The target is a PaREP1 domain containing protein from Thermoproteus: MVCERWERLMQQAERQGNKGKALEFKEKLVECLVYQTRSLVAERRLDEAEALIKQGRDVAKKYGIEELSFHLDLAEREIKAIRERRAKATAQSS

The starting binder is a nanobody, numbered sequentially along the chain shown: QVQLVQSGGGLVQAGGSLRLSCAASVRGFSIKAMGWYRQAPGKQRELVADIFSDGYTYYADSGKGRFTISRDNAKNTVYLQMNRLKPEDTAVYYCHADFYSPGFATAWGQGTQVTVSS

In silico complex, binder last:
Amino acid sequence: MVCERWERLMQQAERQGNKGKALEFKEKLVECLVYQTRSLVAERRLDEAEALIKQGRDVAKKYGIEELSFHLDLAEREIKAIRERRAKATAQSS
Amino acid sequence: QVQLVQSGGGLVQAGGSLRLSCAASVRGFSIKAMGWYRQAPGKQRELVADIFSDGYTYYADSGKGRFTISRDNAKNTVYLQMNRLKPEDTAVYYCHADFYSPGFATAWGQGTQVTVSS
Repeated sequence: MVCERWERLMQQAERQGNKGKALEFKEKLVECLVYQTRSLVAERRLDEAEALIKQGRDVAKKYGIEELSFHLDLAEREIKAIRERRAKATAQSS
Repeated sequence: QVQLVQSGGGLVQAGGSLRLSCAASVRGFSIKAMGWYRQAPGKQRELVADIFSDGYTYYADSGKGRFTISRDNAKNTVYLQMNRLKPEDTAVYYCHADFYSPGFATAWGQGTQVTVSS
């Protein structure tokens, strides 16, 4: 699973009561998921990006991370726009 | 630019011990974490252990209590001491280094085979 390392580290730090490390690893988990999603969109690997967005939303819900949900929603809107432009371009050339 | 050179590994009987080493060449970079993944045939690569520059450690359940990760900051080297080895520890072990870069770039070692015979 993409970014799983950060989730495992965060969970261990939480079990240990280590709030500083738990926050650090939570931030890294968010950064990893956002970066990987944006990278897939930039490479136009849209199906993979959508799959990662679904995974990331599950993570955001599980840990209550609204910032993550916000960024994933932005990425999904961008994917939709790219697909609409592709559909329009294909229809115009046929 | 950053190279991770692994040493150690090999064939050992169940119950034995091995020590893996991984040395990093570093120019102007701070290594935030180093550690080990492993991959057995037909399985996904899995995290084994991590050590951070401030000394924080993580051990996956598969090696907890048997494996010890340590770091020599002067040498930019990480060690994995593996005790009471089991056949299920047989895998290729990969060293990694994490720089907390914007791209989440992780450097990887070349891999070393560990084979535990029953």

All structures and binding outcomes here are computed, and none is measured.

In the binder, Tyr56 hydrogen-bonds to target Gln12, Gln16 and the Ala13 backbone and rests against Lys21 and Phe25. His96 grazes target Arg5, and Phe104 covers target Trp6, Glu31 and Cys32. Is Y56E + H96E + F104H a gain, a loss or a wash?

Result: A large predicted loss, so the starting design stays. No reliable binding pose emerges. Glutamate probably cannot replace the packing of the Tyr56 ring in CDR2, though any of the mutations could contribute.

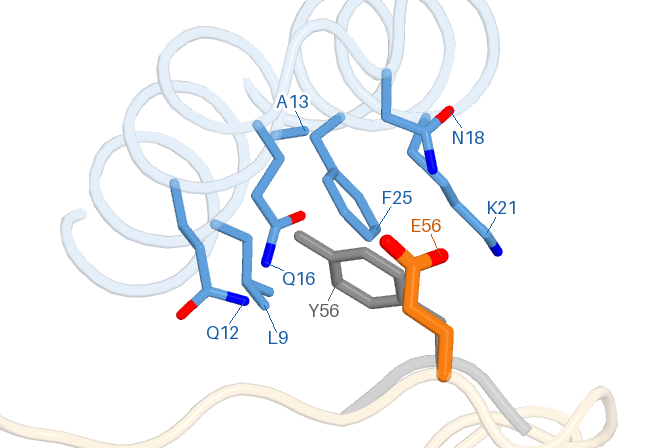
Y56E on the earlier pose, with the old side chain gray, the new one orange and target residues including Gln12, Gln16 and Phe25 blue. Here and below, any dashes link polar atoms that lie close in one sampled model; the text follows the consensus of the predictions, so the two can differ.

Binder Tyr59 brushes target Gln12. In CDR3, Gly103 brushes target Tyr35, and Phe104 lies against target Trp6, Glu31 and Cys32. Which way does predicted affinity move with Y59F + G103A + F104S?

Result: It stays about level, and the candidate is not kept. Phe59 and Ala103 retain the light contacts, Ser104 makes no lasting one, and binder His96 settles against target Arg5. The ring at 104 seems dispensable here.

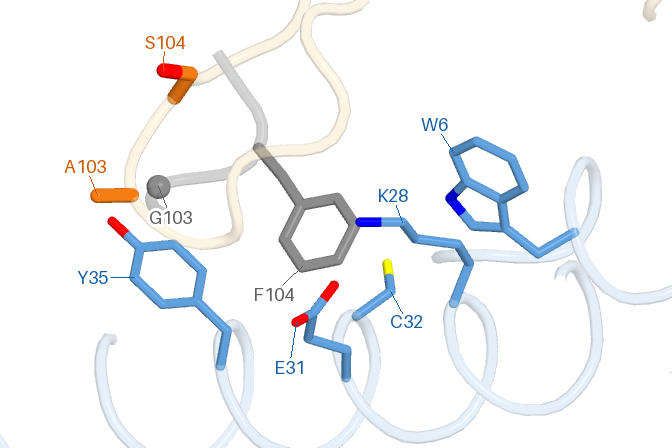
F104S + G103A beside target Trp6, Glu31, Cys32 and Tyr35.

Binder Lys32 in CDR1 has no stable partner, while Phe104 meets target Trp6, Glu31 and Cys32. Is K32N + F104E favourable or unfavourable for binding?

Result: Favourable in the prediction, and this becomes the best design so far. Asn32 grazes target Trp6, Glu104 holds no contact, and binder Tyr100 stops packing against target Lys28. These contacts do not explain the gain. A more negative binder may suit the site's arginines and lysines, but neither mutation is tested alone.

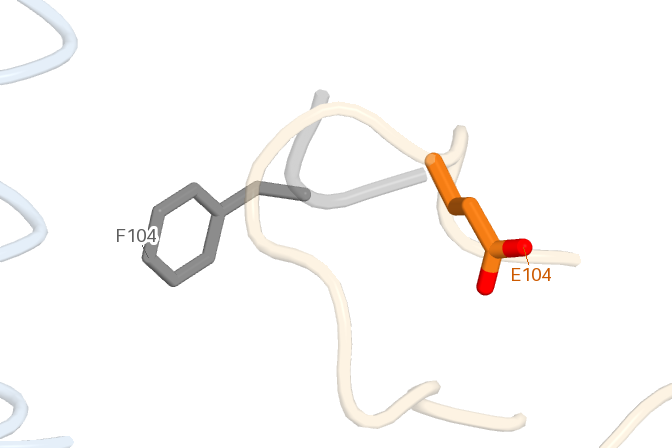
F104E, with the old binder laid onto the new pose and no target residue near enough to draw.

In CDR2, Asp54 forms a salt bridge with target Lys21, close to the like-charged Glu24. Binder Tyr56 hydrogen-bonds to target Gln12 and Gln16 and leans on Lys21 and Phe25. Would D54G + Y56I improve on the best design so far?

Result: No, it is a large predicted setback, with no dependable pose. Glycine cannot pair with a charge and isoleucine has neither ring nor hydroxyl, so neighbouring anchors are probably lost together.

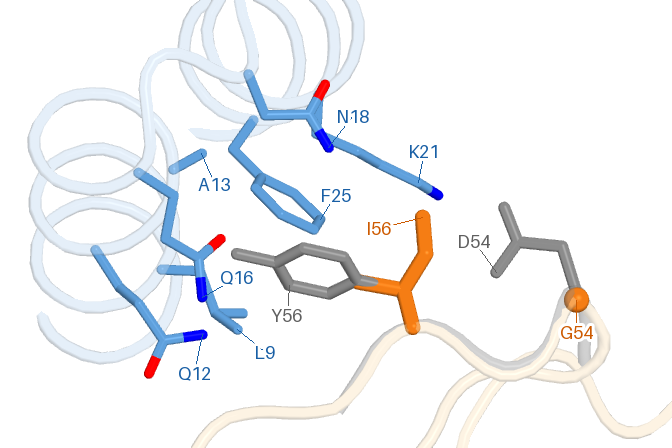
D54G + Y56I on the earlier pose, near target Gln12, Gln16, Lys21 and Phe25.

Binder Asp54 and Asp98 pair with target Lys21 and Arg5 respectively, and Tyr56 bonds to the target's Gln12 and Gln16. Where does D54Y + Y56N + D98W belong: stronger binder, weaker binder or no change?

Result: A much weaker binder is predicted, and its placement is uncertain. Removing acids that face positive charges, along with the ring at 56, is a likely cause.

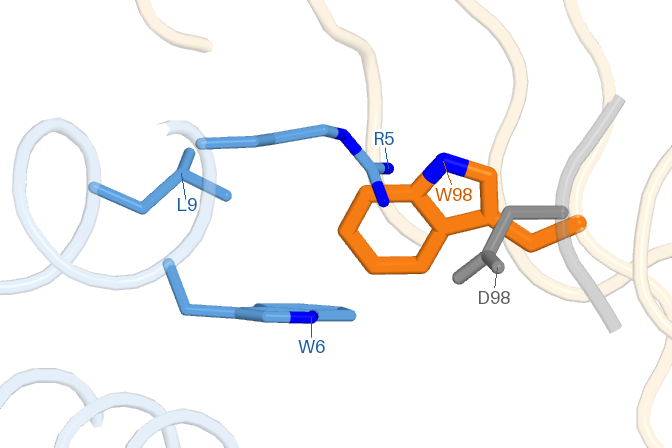
D98W on the earlier pose, near target Arg5, Trp6 and Leu9.

Binder Tyr56 sits against target Lys21 and Phe25, and both it and the backbone of Thr57 hydrogen-bond to target Gln12. Does Y56R + T57I bring a gain, a loss or a wash?

Result: A large computed loss, without a trustworthy pose. Arginine would bring positive charge beside target Lys21, making it the likelier cause, since the backbone bond at 57 does not require threonine.

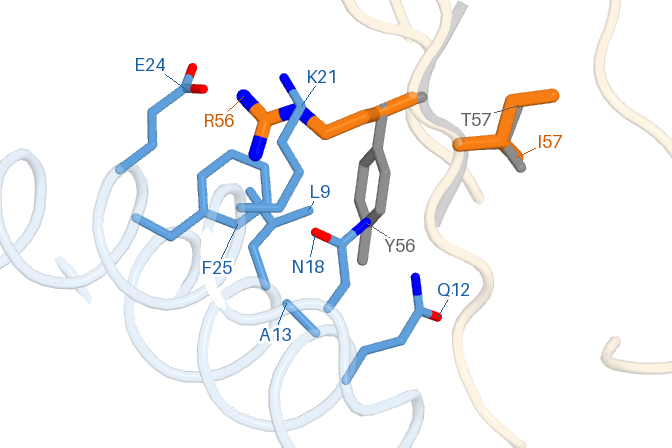
Y56R + T57I on the earlier pose, near target Gln12, Lys21 and Phe25.

Binder Asp54 pairs with target Lys21, Tyr56 bonds to target Gln12 and Gln16, and Pro102 in CDR3 skims target Glu31 and Tyr35. In which direction does D54N + Y56F + P102G move affinity?

Result: Sharply downward in the prediction, and no clear pose is found. The CDR2 mutations preserve shape but remove a charge and a hydroxyl, suggesting that polar contacts matter. Glycine may also loosen CDR3.

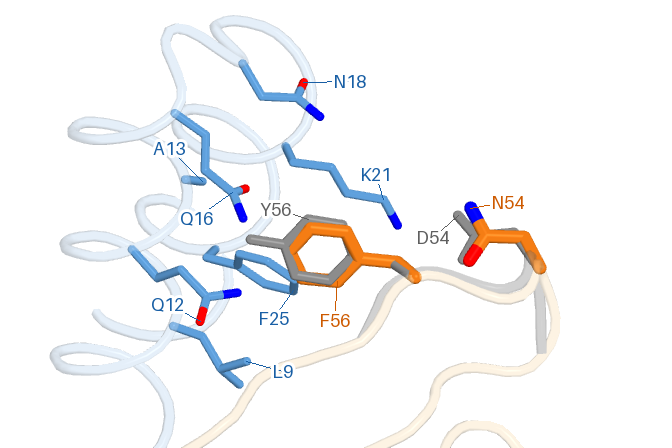
D54N + Y56F on the earlier pose, near target Gln12, Gln16 and Lys21.

Binder Asp54 bridges to target Lys21, while Pro102 only just reaches target Glu31 and Tyr35. Does D54Y + P102R help or hurt binding?

Result: It is predicted to hurt greatly. The binder adopts a different pose, with Tyr54 hydrogen-bonding to target Trp6 and resting on Cys32 and Gln36, while Arg102 finds no stable partner. Keeping binder Tyr56 is apparently not enough to hold the original arrangement.

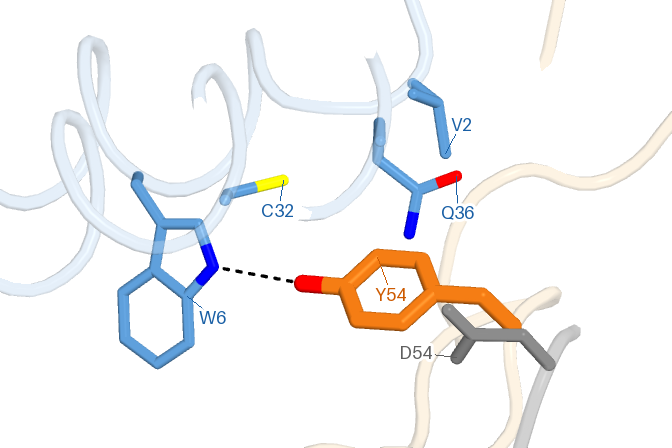
D54Y near target Trp6, Cys32 and Gln36, with the old binder laid onto the new pose.

Ala33 in CDR1 grazes target Arg5, and Phe52 in CDR2 covers the target's hydrophobic Trp6, Leu9 and Phe25. Would adopting A33G + F52I be an improvement?

Result: No, a predicted setback. Ile52 reaches the same patch, but the pose shifts. The Gly33 backbone bonds to target Arg5, Asn32 presses on target Trp6, Asp50 gains a salt bridge to target Arg8, and framework Leu47 moves from Arg5 to Arg8. Despite these additions, isoleucine may fill the patch less well than a flat ring.

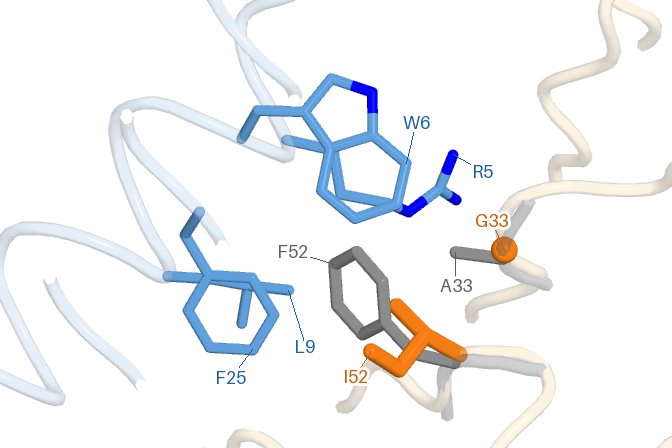
A33G + F52I near target Arg5, Trp6, Leu9 and Phe25, with the old binder laid onto the new pose.

In CDR3, Tyr100 lightly touches target Lys28, Gly103 skims target Tyr35, and Glu104 has no lasting contact. Does Y100K + G103P + E104F make binding stronger, weaker or no different?

Result: About the same binding is predicted, so the candidate is set aside. Phe104 lies against target Glu31, Cys32 and Tyr35, Pro103 still skims Tyr35, and Lys100 has no steady partner. The added packing may be worth little, or the other mutations may offset it.

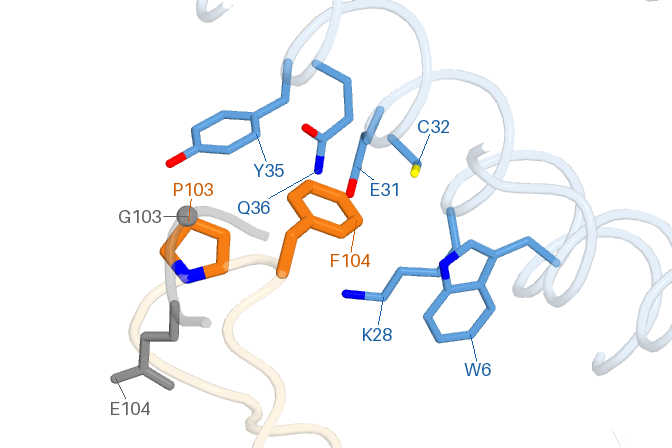
G103P + E104F near target Glu31, Cys32 and Tyr35, with the old binder laid onto the new pose.

Binder Phe52 rests on target Trp6, Leu9 and Phe25, and binder Tyr58 on target Arg8, Leu9 and Gln12. What is your call on F52R + Y58M: gain, loss or wash?

Result: A large predicted loss, with no convincing pose. Putting a charge on a hydrophobic patch while removing both rings around target Leu9 probably disrupts the core of the interface.

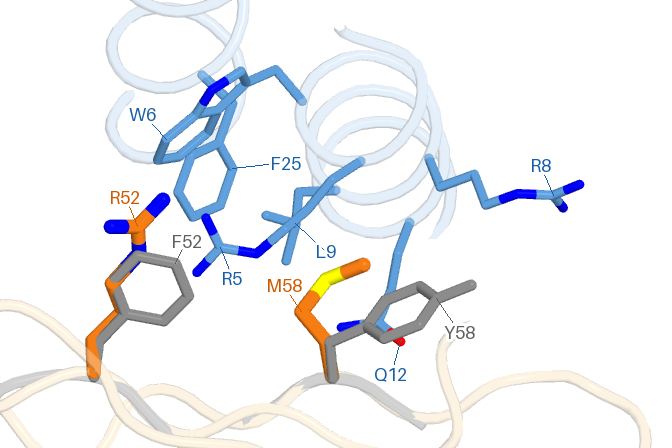
F52R + Y58M on the earlier pose, near target Trp6, Arg8, Leu9 and Phe25.

Binder Asp50 and Asp54 pair with target Arg5 and Lys21 respectively, and Tyr56 hydrogen-bonds to target Gln12 and Gln16. Where does affinity go with D50E + D54E + Y56F?

Result: Downward, as modelled. Both salt bridges survive, and Phe56 contacts target Ala13, Lys21 and Phe25 without the hydrogen bonds. Binder Tyr100 picks up target Trp6 and Glu24, but Leu47 loses target Arg5 and Phe52 loses target Trp6. The missing hydroxyl is a plausible cause, though the longer acids may also disturb the fit.

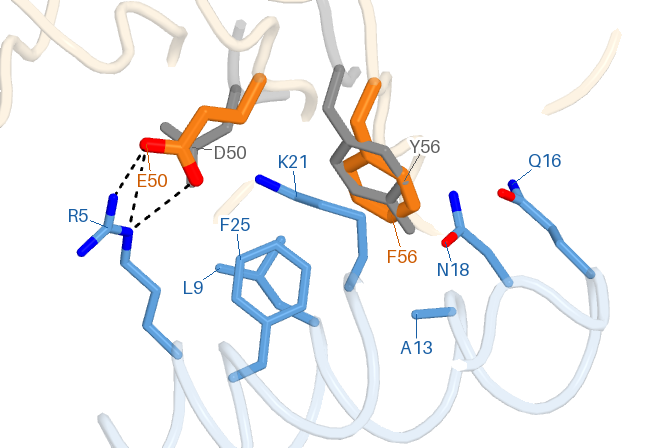
D50E + Y56F beside target Arg5, Ala13, Lys21 and Phe25.

Binder Asn32 brushes target Trp6, Asp50 pairs with target Arg5, and Tyr56 engages target Gln12, Gln16, Lys21 and Phe25. Is N32S + D50G + Y56S favourable or unfavourable?

Result: Strongly unfavourable in the prediction. The binder sits differently, with Gly50 grazing target Phe70, Ser56 bonding to target Arg77 and Ser32 unengaged. These small residues probably cannot supply the charge and packing that the original site needs.

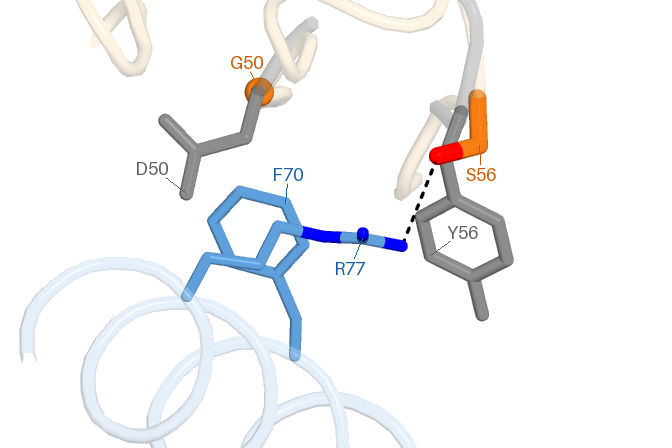
D50G + Y56S near target Phe70 and Arg77, with the old binder laid onto the new pose.

Binder Asp50 bridges to target Arg5, and Tyr58 lies along the target helix at Arg8, Leu9 and Gln12. Would D50E + Y58S beat the best design so far?

Result: No, it is predicted to be a setback. Glu50 keeps the salt bridge and Ser58 hydrogen-bonds to target Gln12, but the ring's packing is gone and binder Leu47 leaves target Arg5. A small polar group seems a poor substitute for that broad surface, although D50E may share the blame.

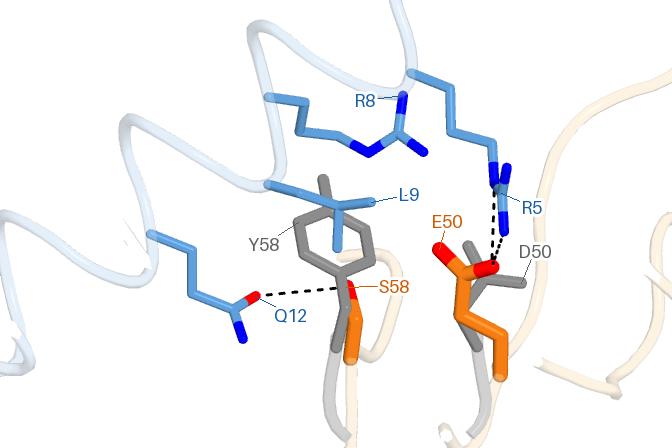
D50E + Y58S beside target Arg5, Arg8, Leu9 and Gln12.

Binder Tyr56 leans on target Lys21 and Phe25, Tyr58 covers target Arg8, Leu9 and Gln12, and Asp98 pairs with target Arg5. How would you sort Y56R + Y58F + D98E: stronger, weaker or unchanged?

Result: Far weaker by prediction, with no settled pose. The mutations at 58 and 98 are conservative, so suspicion again falls on an arginine beside target Lys21.

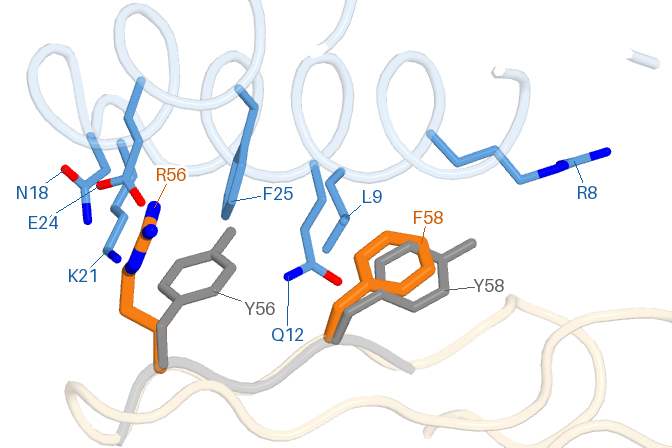
Y56R + Y58F on the earlier pose, near target Arg8, Gln12, Lys21 and Phe25.

Binder Ala33 just reaches target Arg5, Asp54 pairs with target Lys21, and Tyr56 bonds to target Gln12 and Gln16. Does A33E + D54Q + Y56W come out as a gain, a loss or a wash?

Result: A large predicted loss, and the binder cannot be placed reliably. Tryptophan may be too bulky for the tyrosine's position, but the lost charge at 54 or crowding at 33 could also be responsible.

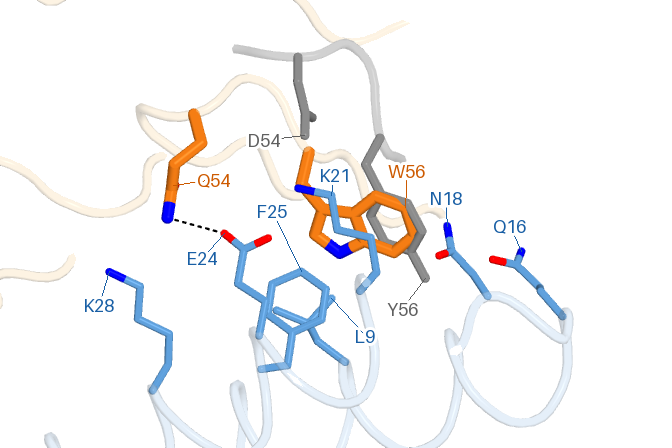
D54Q + Y56W with target Gln16, Lys21, Glu24 and Phe25.

Binder Thr57 bonds through its backbone to target Gln12, Tyr100 grazes target Lys28, and Glu104 has no stable partner. Which way does T57I + Y100K + E104F move affinity?

Result: Upward in the prediction, and all three mutations are kept. Ile57 retains the backbone bond, Lys100 holds no contact, and Phe104 rests on target Glu31, Cys32 and Tyr35. Y100K + E104F was neutral alongside G103P, so isoleucine at 57 may help, proline at 103 may have hindered, or both. The contacts do not settle which.

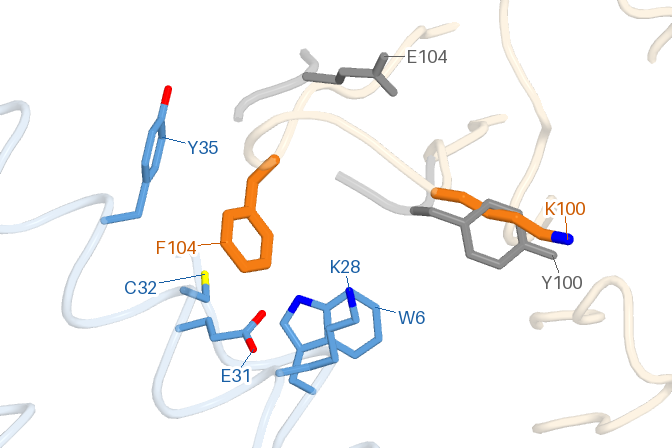
Y100K + E104F near target Lys28, Glu31, Cys32 and Tyr35, with the old binder laid onto the new pose.

The best design overall carries K32N + T57I + Y100K, with Phe104 restored. It is predicted to bind better than the start, with moderate confidence in its modelled interface: QVQLVQSGGGLVQAGGSLRLSCAASVRGFSINAMGWYRQAPGKQRELVADIFSDGYIYYADSGKGRFTISRDNAKNTVYLQMNRLKPEDTAVYYCHADFKSPGFATAWGQGTQVTVSS

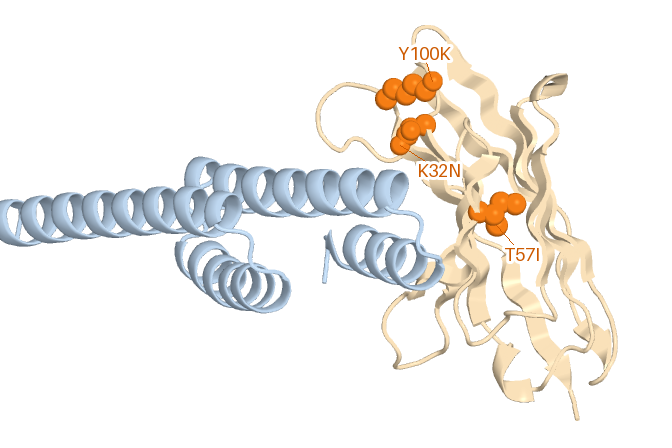
The final complex, with the target pale blue, the binder pale orange and the side chains of K32N + T57I + Y100K as orange spheres.

Against this target, the predictions favour an aromatic CDR2 supported by acids. Binder position 56 suits tyrosine, which both packs against target Lys21 and Phe25 and hydrogen-bonds to Gln12 and Gln16. Every candidate replacing it fares worse, though none changes it alone. Rings are also favoured at binder Phe52, over target Trp6, Leu9 and Phe25, and at binder Tyr58, along target Arg8, Leu9 and Gln12. Aspartates at 50 and 98 pair with target Arg5, which also rests against binder Leu47 and His96, while aspartate at 54 pairs with target Lys21.

The predictions leave more freedom at binder positions 32, 57, 100 and 104, where the best combination is asparagine, isoleucine, lysine and phenylalanine respectively. They argue against shrinking the rings at 52, 56 and 58, placing charges at 52 or 56, or removing the acids that face the target's Arg5 and Lys21.